# Fitting a minibinder to an MRH domain of the mannose-6-phosphate receptor

The target was an MRH domain of the human cation-independent mannose-6-phosphate receptor: KTCSLSGEQQDVSIDLTPLAQSGGSSYISDGKEYLFYLNVCGETEIQFCNKKQAAVCQVKKSDTSQVKAAGRYHNQTLRYSDGDLTLIYFGGDECSSGFQRMSVINFECNKTAGNDGKGTPVFTGEVDCTYFFTWDTEYACVK

The starting design was a helical minibinder of 74 residues: MTEIEKNAARIARVLGKELGDDPRAYVAALNKDQLKFVKSALRLILWASDGGNDPETRFFKEMLRFTKKRLAAQ

Predicted complex (target, then binder):
Amino acid sequence: KTCSLSGEQQDVSIDLTPLAQSGGSSYISDGKEYLFYLNVCGETEIQFCNKKQAAVCQVKKSDTSQVKAAGRYHNQTLRYSDGDLTLIYFGGDECSSGFQRMSVINFECNKTAGNDGKGTPVFTGEVDCTYFFTWDTEYACVK
Amino acid sequence: MTEIEKNAARIARVLGKELGDDPRAYVAALNKDQLKFVKSALRLILWASDGGNDPETRFFKEMLRFTKKRLAAQ
């Protein structure tokens, strides 16, 4: 498993595996000019993102041929600290400034989240090719 | 410096400029979506600060606390 934190040394137990999408399915976040396709515990399997190895895939709404890896699955880190659960996907496609795209997902515990407790990631903003998302989900609650 | 640390430093400069001379007034005027964005950016900045206690890190910790308070007041 690639998206869990064990509780014995960290005093917490978090498992994001139930959020994983497969079979060509993906979460979608609306970023105004772009749509973001996201997965956890795996790459995005959306056809636009084929061969990007992306966990977060950015597609321009006005031209779906413009596709960027906004963070690659194999470039990830997950951290729980002071009640905050954060997942970062980095090492994405290079931006014009020379910076590699990165996505930062801030999870929030929500025991009454929609979508069968899974919730959905919501784009909150961008700073020059770093993309921020908030994701309210029951799976971010410490057990 | 790691890629995440380099990026966090870049974001700290951008956010610091946006906060300006009266950071609390700036944050107090934000709507809920803007507060969520600022919270997220602050969490990334503090992720990379290596738990430091320098004035800049203390500033961002205080701003995160304030931003969370504003969000809770909704």

The site lay mostly on the target's β-strands. Ile88, Phe90, Phe99, Met102, Val104, Val127 and Phe132 formed a hydrophobic face, bordered by polar Asn106, Thr124 and Thr134 and charged Arg79, Asp84, Glu108 and Asp128. Binder helix 1 ran from Phe90 to Val127, helix 3 crossed from Val127 to Arg79, and helix 4 reached Asp84. Throughout, residues numbered above 74 belong to the target, and the rest to the binder.

All structures and binding outcomes here were computed, not measured. Each candidate was made from, and compared with, the best design so far, called the parent sequence.

## Helices 1 and 3 across the sheet

K6R had a likely neutral binding outlook in the prediction. Neither lysine nor arginine at this helix 1 position held a steady contact with the target, and the swap was not kept.

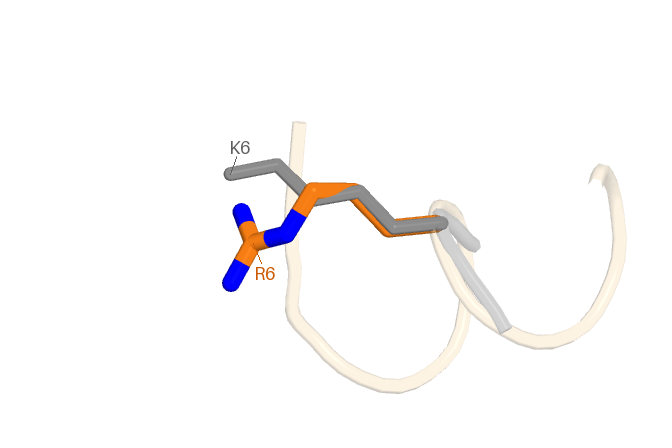
Position of K6R, with the old side chain gray and the new one orange; target residues, blue in other close-ups, are too distant to appear. In every panel, a dashed line is a polar contact in that particular model; the text goes by what most predictions agree on, which may be fewer bonds.

The N7Y/F37Y/W47N candidate was predicted to associate about as readily as the parent sequence, which stayed. Binder Tyr7 hydrogen-bonded to the Gln100 backbone instead of Thr130, Tyr37 covered less of the strand around Gly125, and Asn47 held Arg79 but left Thr77, Thr86 and Ile88. Gains elsewhere, including a salt bridge from binder Lys39 to Asp84, may have offset the lost packing.

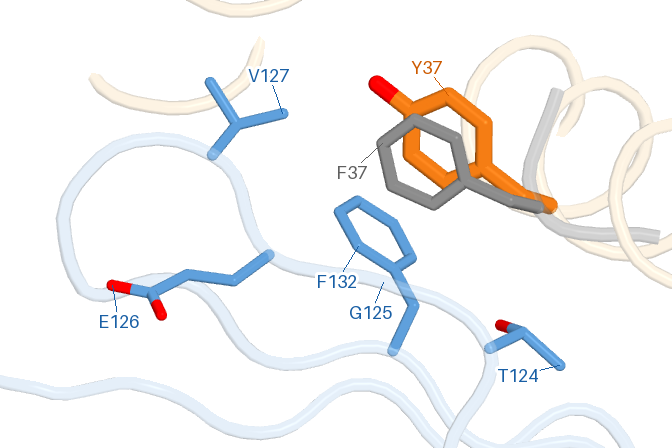
F37Y beside target Thr124, Gly125, Glu126, Val127 and Phe132.

The modeled complex suggested that S40N tightened binding. In helix 3, serine had hydrogen-bonded to target Asn106 and rested against Phe132. Asparagine kept both contacts and added hydrogen bonds to Thr124 and Thr134, probably because its longer amide, both donor and acceptor, could reach hydroxyls that serine could not. This candidate became the parent sequence.

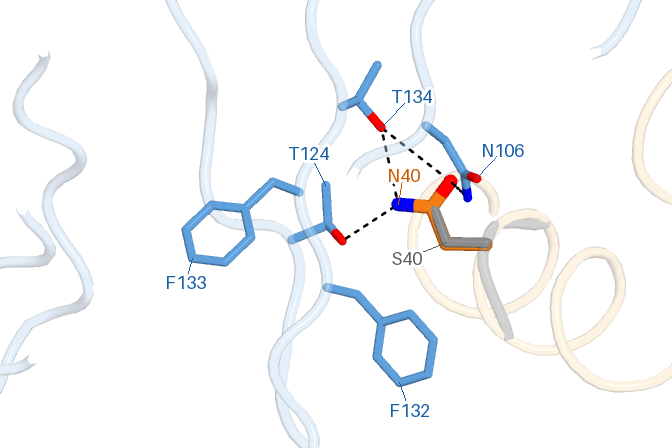
S40N among target Asn106, Thr124, Phe132, Phe133 and Thr134.

## The Arg79 and Phe90 edges

For I11V/L46G/W47H/D50E, the computed binding outlook was positive. Binder Val11 touched Phe132 as well as Val127 and Thr130, while Gly46 only grazed Arg79. His47 gave up tryptophan's contact with Thr77 but added a hydrogen bond to Arg79, and Glu50, in the following loop, lay against that arginine while preserving the salt bridge. A better fit around Arg79 was a plausible cause, though no swap was isolated. All four were carried forward.

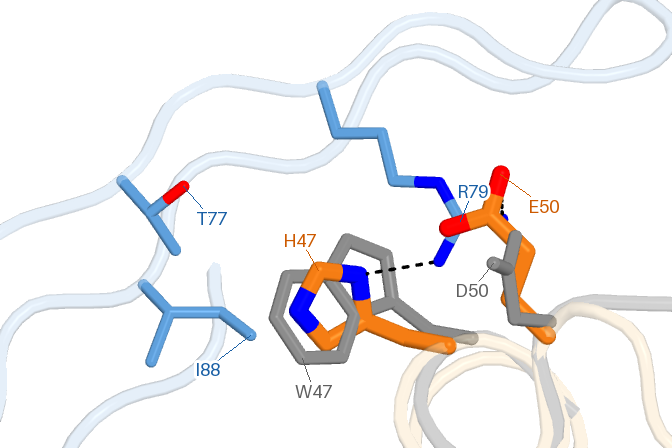
W47H/D50E with target Thr77, Arg79 and Ile88.

The E3N/R10H/F37S/L64R candidate was expected to associate less readily than the parent sequence and was dropped. Binder Phe37 had covered Thr124 through Val127 and Phe132, whereas serine held nothing steadily. His10 replaced the Asp128 salt bridge with a hydrogen bond, and Arg64 paired with Asp84 but approached the like charge of Arg79. Asn3 kept its predecessor's partners. Lost aromatic cover and charge repulsion were both reasonable suspects.

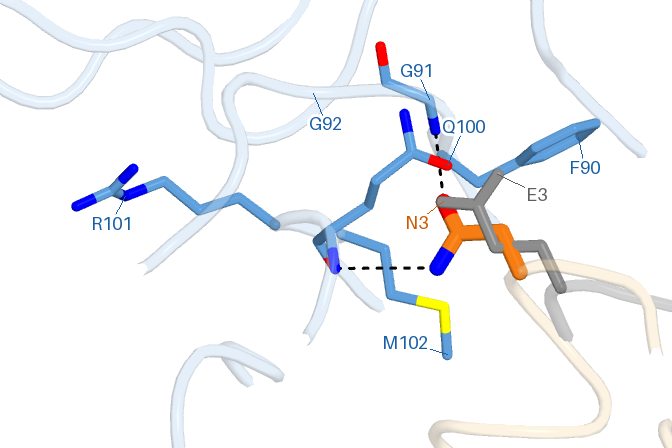
E3N near target Phe90, Gly91, Gln100 and Met102.

## Around Phe132 and Phe99

Modeling suggested that R10N/F37Q/N40Y left binding about unchanged, so the parent sequence stood. Binder Asn10 exchanged the Asp128 salt bridge for a hydrogen bond. Gln37 lost much of the phenylalanine's packing, but unlike serine it still touched Phe132 and bonded to Thr124. Tyr40 lay against Asn106, Phe132 and Thr134 and bonded to Glu108 and Thr134, perhaps compensating for the missing ring nearby.

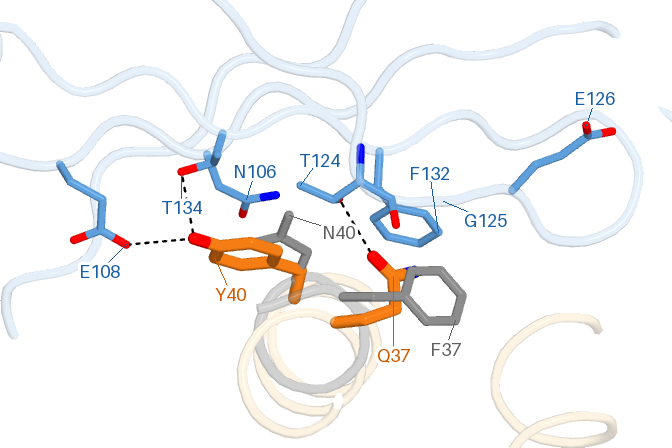
N40Y/F37Q with target Asn106, Glu108, Thr124, Phe132 and Thr134.

The predicted binding outlook for V14L/N40L/L44W was neutral, and none of the swaps was kept. Binder Leu14 stayed on Val127, Leu40 replaced asparagine's hydrogen bonds with nonpolar contact on the same residues, and Trp44 extended to Ile88. Binder Ile4 and Val11 meanwhile lost Ile88 and Phe132 respectively, so the added bulk seemed mainly to redistribute packing.

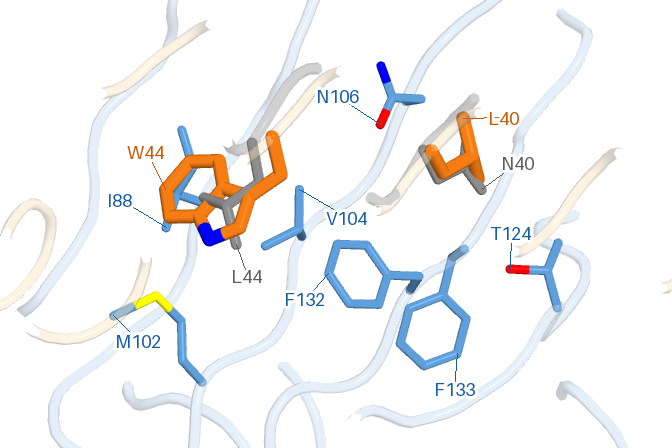
N40L/L44W against target Ile88, Met102, Val104, Asn106, Thr124 and Phe132.

With E3I/N7K/N40S/A41T, the binder was predicted to associate about as readily as the parent sequence, which was retained. Ile3 kept only target Phe90, Ser40 lost the bonds to Thr124 and Thr134, and Thr41 remained on Phe132. Lys7 added hydrogen bonds to the backbone of Gln100, Asp128 and Cys129. Its long reach toward those carbonyls may have repaid the cost of returning to serine at position 40.

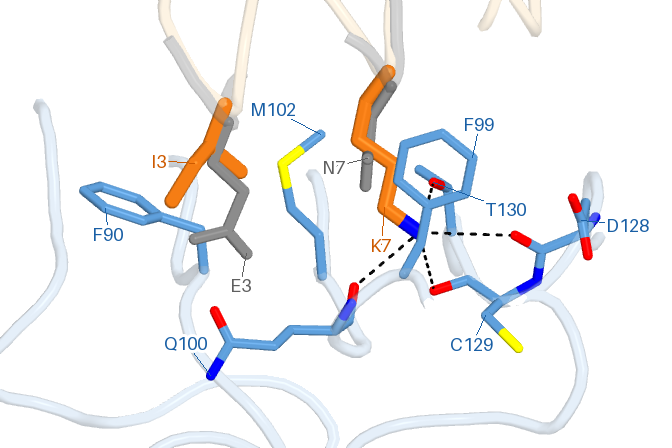
N7K/E3I with target Phe90, Phe99, Gln100, Met102, Asp128, Cys129 and Thr130.

## The acidic rims at Asp84 and Asp128

The modeled complex suggested that K6R/K36H/R43L tightened binding slightly. Binder Arg6 now leaned on Phe99, and His36 only brushed Thr124 and Thr134. Leu43 still lay against Asp84 and Asn106 but surrendered arginine's hydrogen bonds and its salt bridges to Asp84 and Glu108. Binder Lys39 picked up Asp84, which may have softened that loss, though the contacts did not clearly explain a net gain. All three swaps entered the parent sequence.

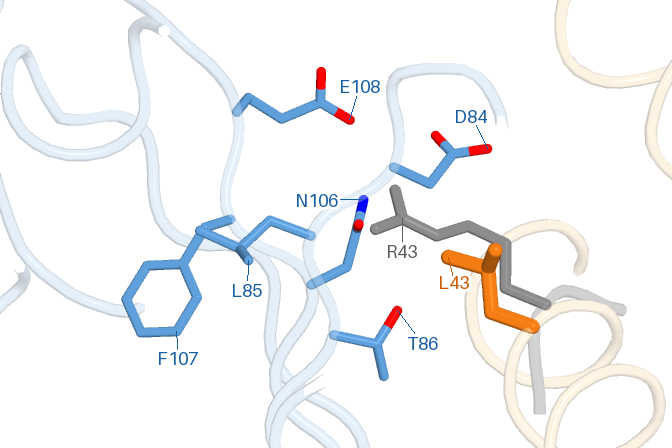
R43L beside target Asp84, Leu85, Thr86, Asn106 and Glu108.

I4M/R6Q/R10N had a neutral computed binding outlook and was set aside. Along helix 1, Met4 lost target Phe90, Gln6 scarcely reached Phe99, and Asn10 again traded the Asp128 salt bridge for a hydrogen bond. Either these contacts mattered little, or gains such as a salt bridge from binder Lys68 to Asp82 balanced them.

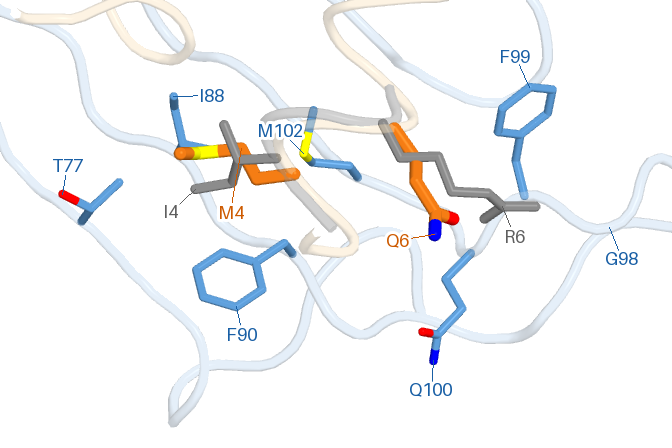
I4M/R6Q near target Ile88, Phe90, Phe99 and Met102.

## The polar patch at Thr124 and Thr134

The R24Y/N40S/A41Q candidate was expected to associate about as readily as the parent sequence and was not adopted. Binder position 24, in helix 2, stayed clear of the target, and Gln41 touched Phe132 as alanine had. Ser40 bonded to Asn106 in place of Thr124, Thr134 and the Phe133 backbone. The contacts did not reveal why undoing S40N cost so little here.

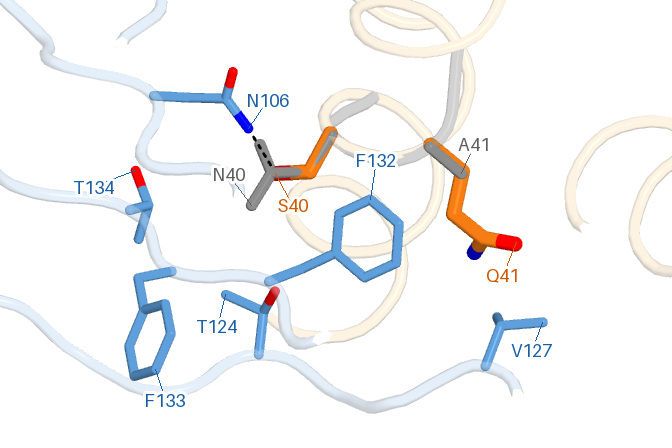
N40S/A41Q with target Asn106, Thr124, Val127, Phe132, Phe133 and Thr134.

Modeling suggested that N7E/N40W/K68N loosened binding greatly, and it was discarded. The binder could not be placed reliably, so its new contacts were unknown. Previously, Asn7 had bonded to Thr130 and the Gln100 backbone, Asn40 had occupied the polar patch, and Lys68 had paired with Asp84. A carboxylate near backbone carbonyls, an oversized indole or the loss of a positive charge could each have contributed.

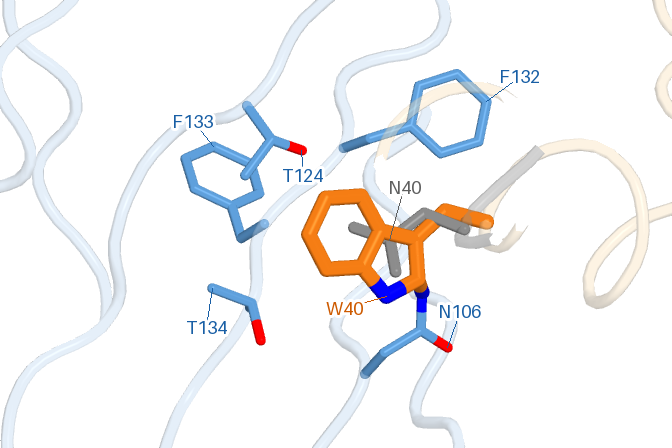
N40W with target Asn106, Thr124, Phe132, Phe133 and Thr134.

## The hydrophobic face from Phe90 to Val127

For E3N/N7I/R10M/V14F, the predicted binding outlook was neutral, leaving the parent sequence in place. Binder Asn3 held only Gln100, and Phe14 stayed on Val127. Ile7 and Met10 lost their polar bonds but both lay on Phe99, with Ile7 also against Met102 and Met10 reaching Val127. Nonpolar contact apparently could stand in for polar bonding along this stretch.

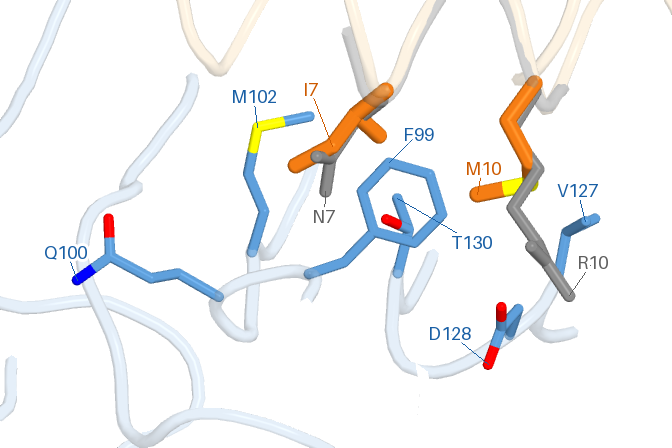
N7I/R10M beside target Phe99, Gln100, Met102, Val127, Asp128 and Thr130.

The I4F/K39R/L44W/E50Q candidate was predicted to associate less readily than the parent sequence and was rejected. Binder Phe4 lost Ile88, Trp44 spread onto Ile88 and Met102, and Arg39 preserved the bridges to Asp84 and Glu108. Uncharged Gln50 let go of Arg79, while binder Glu3 slipped off Phe90, Gly91 and Gln100. Since L44W had been tolerated in other company, the lost salt bridge or crowding between the new rings seemed likelier causes than tryptophan alone.

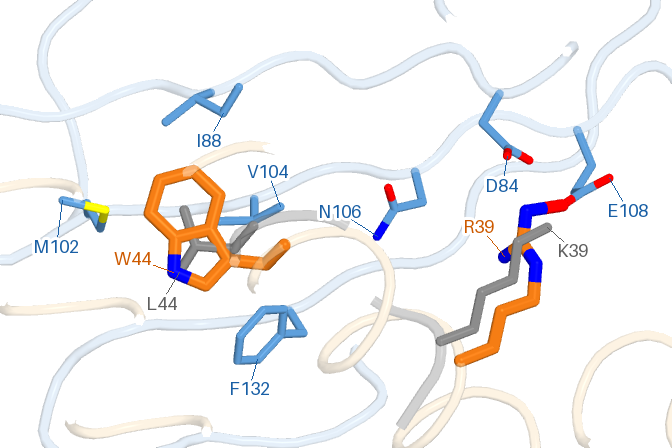
L44W/K39R with target Asp84, Ile88, Met102, Val104, Glu108 and Phe132.

The modeled complex suggested that E3I/A29S/R65E made little difference to binding, and it was not kept. Binder Ile3 retained Phe90 but lost Gly91, Gln100 and Met102, hinting that glutamate's extra contacts were dispensable. Positions 29 and 65, in helices 2 and 4, had no lasting target contact before or after.

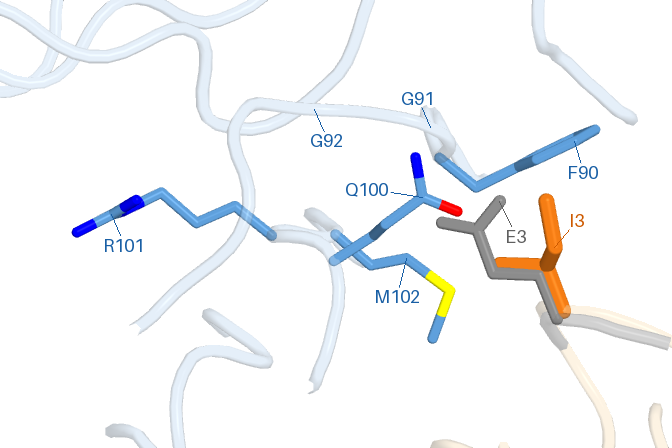
E3I near target Phe90, Gly91, Gln100 and Met102.

K17E/A41M/R70Q had a slightly positive computed binding outlook. Binder Ala41 had touched only Phe132, whereas the longer, flexible methionine also reached Val127. That hydrophobic contact was the most visible explanation, although Glu17 and Gln70, both off the interface, changed the binder's charge and could not be excluded. All three swaps were kept.

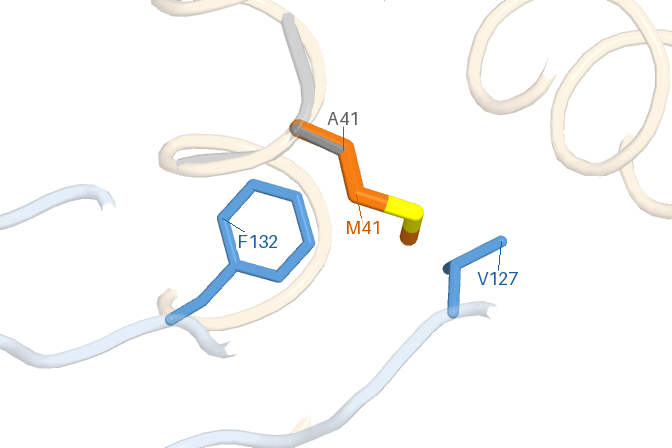
A41M against target Val127 and Phe132.

## The whole interface

The best design overall combined K6R/I11V/K17E/K36H/S40N/A41M/R43L/L46G/W47H/D50E/R70Q: MTEIERNAARVARVLGEELGDDPRAYVAALNKDQLHFVKNMLLLIGHASEGGNDPETRFFKEMLRFTKKQLAAQ

Its predicted binding was far better than that of the start, and its interface was modeled with confidence.

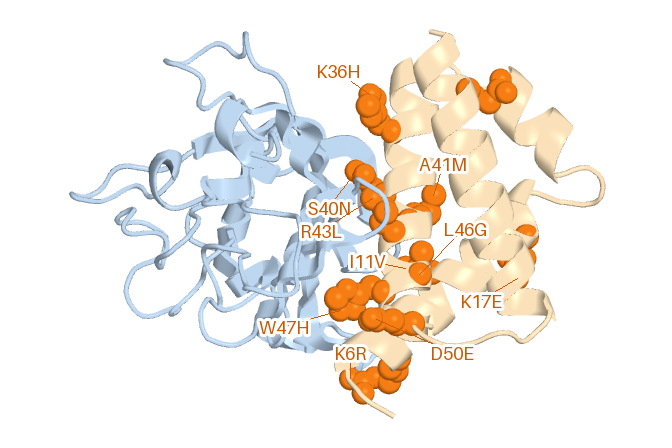
The final complex, with the target pale blue, the binder pale orange and side chains that differ from the start as orange spheres.

The predictions favored a binder that covered the target's hydrophobic face with nonpolar side chains: Ile4 on Ile88, Phe90 and Met102, and Val11, Val14, Phe37, Met41 and Leu44 around Val104, Val127 and Phe132. At binder position 40 they favored an amide reaching Thr124 and Thr134, the only gain traced to a single swap, although serine, leucine and tyrosine were tolerated in combinations.

At the rim, the favored design placed His47 and acidic Glu50 by target Arg79, and basic Lys39 and Lys68 by the Asp84 patch, where leucine sufficed at position 43. Binder positions 3, 6, 7 and 10 accepted varied chemistry. The changes to avoid, all inferred from grouped swaps, were shrinking position 37 to serine, putting arginine at 64 near Arg79, neutralizing Glu50 while crowding rings into positions 4 and 44, and combining an acid at 7 with tryptophan at 40 and the loss of Lys68.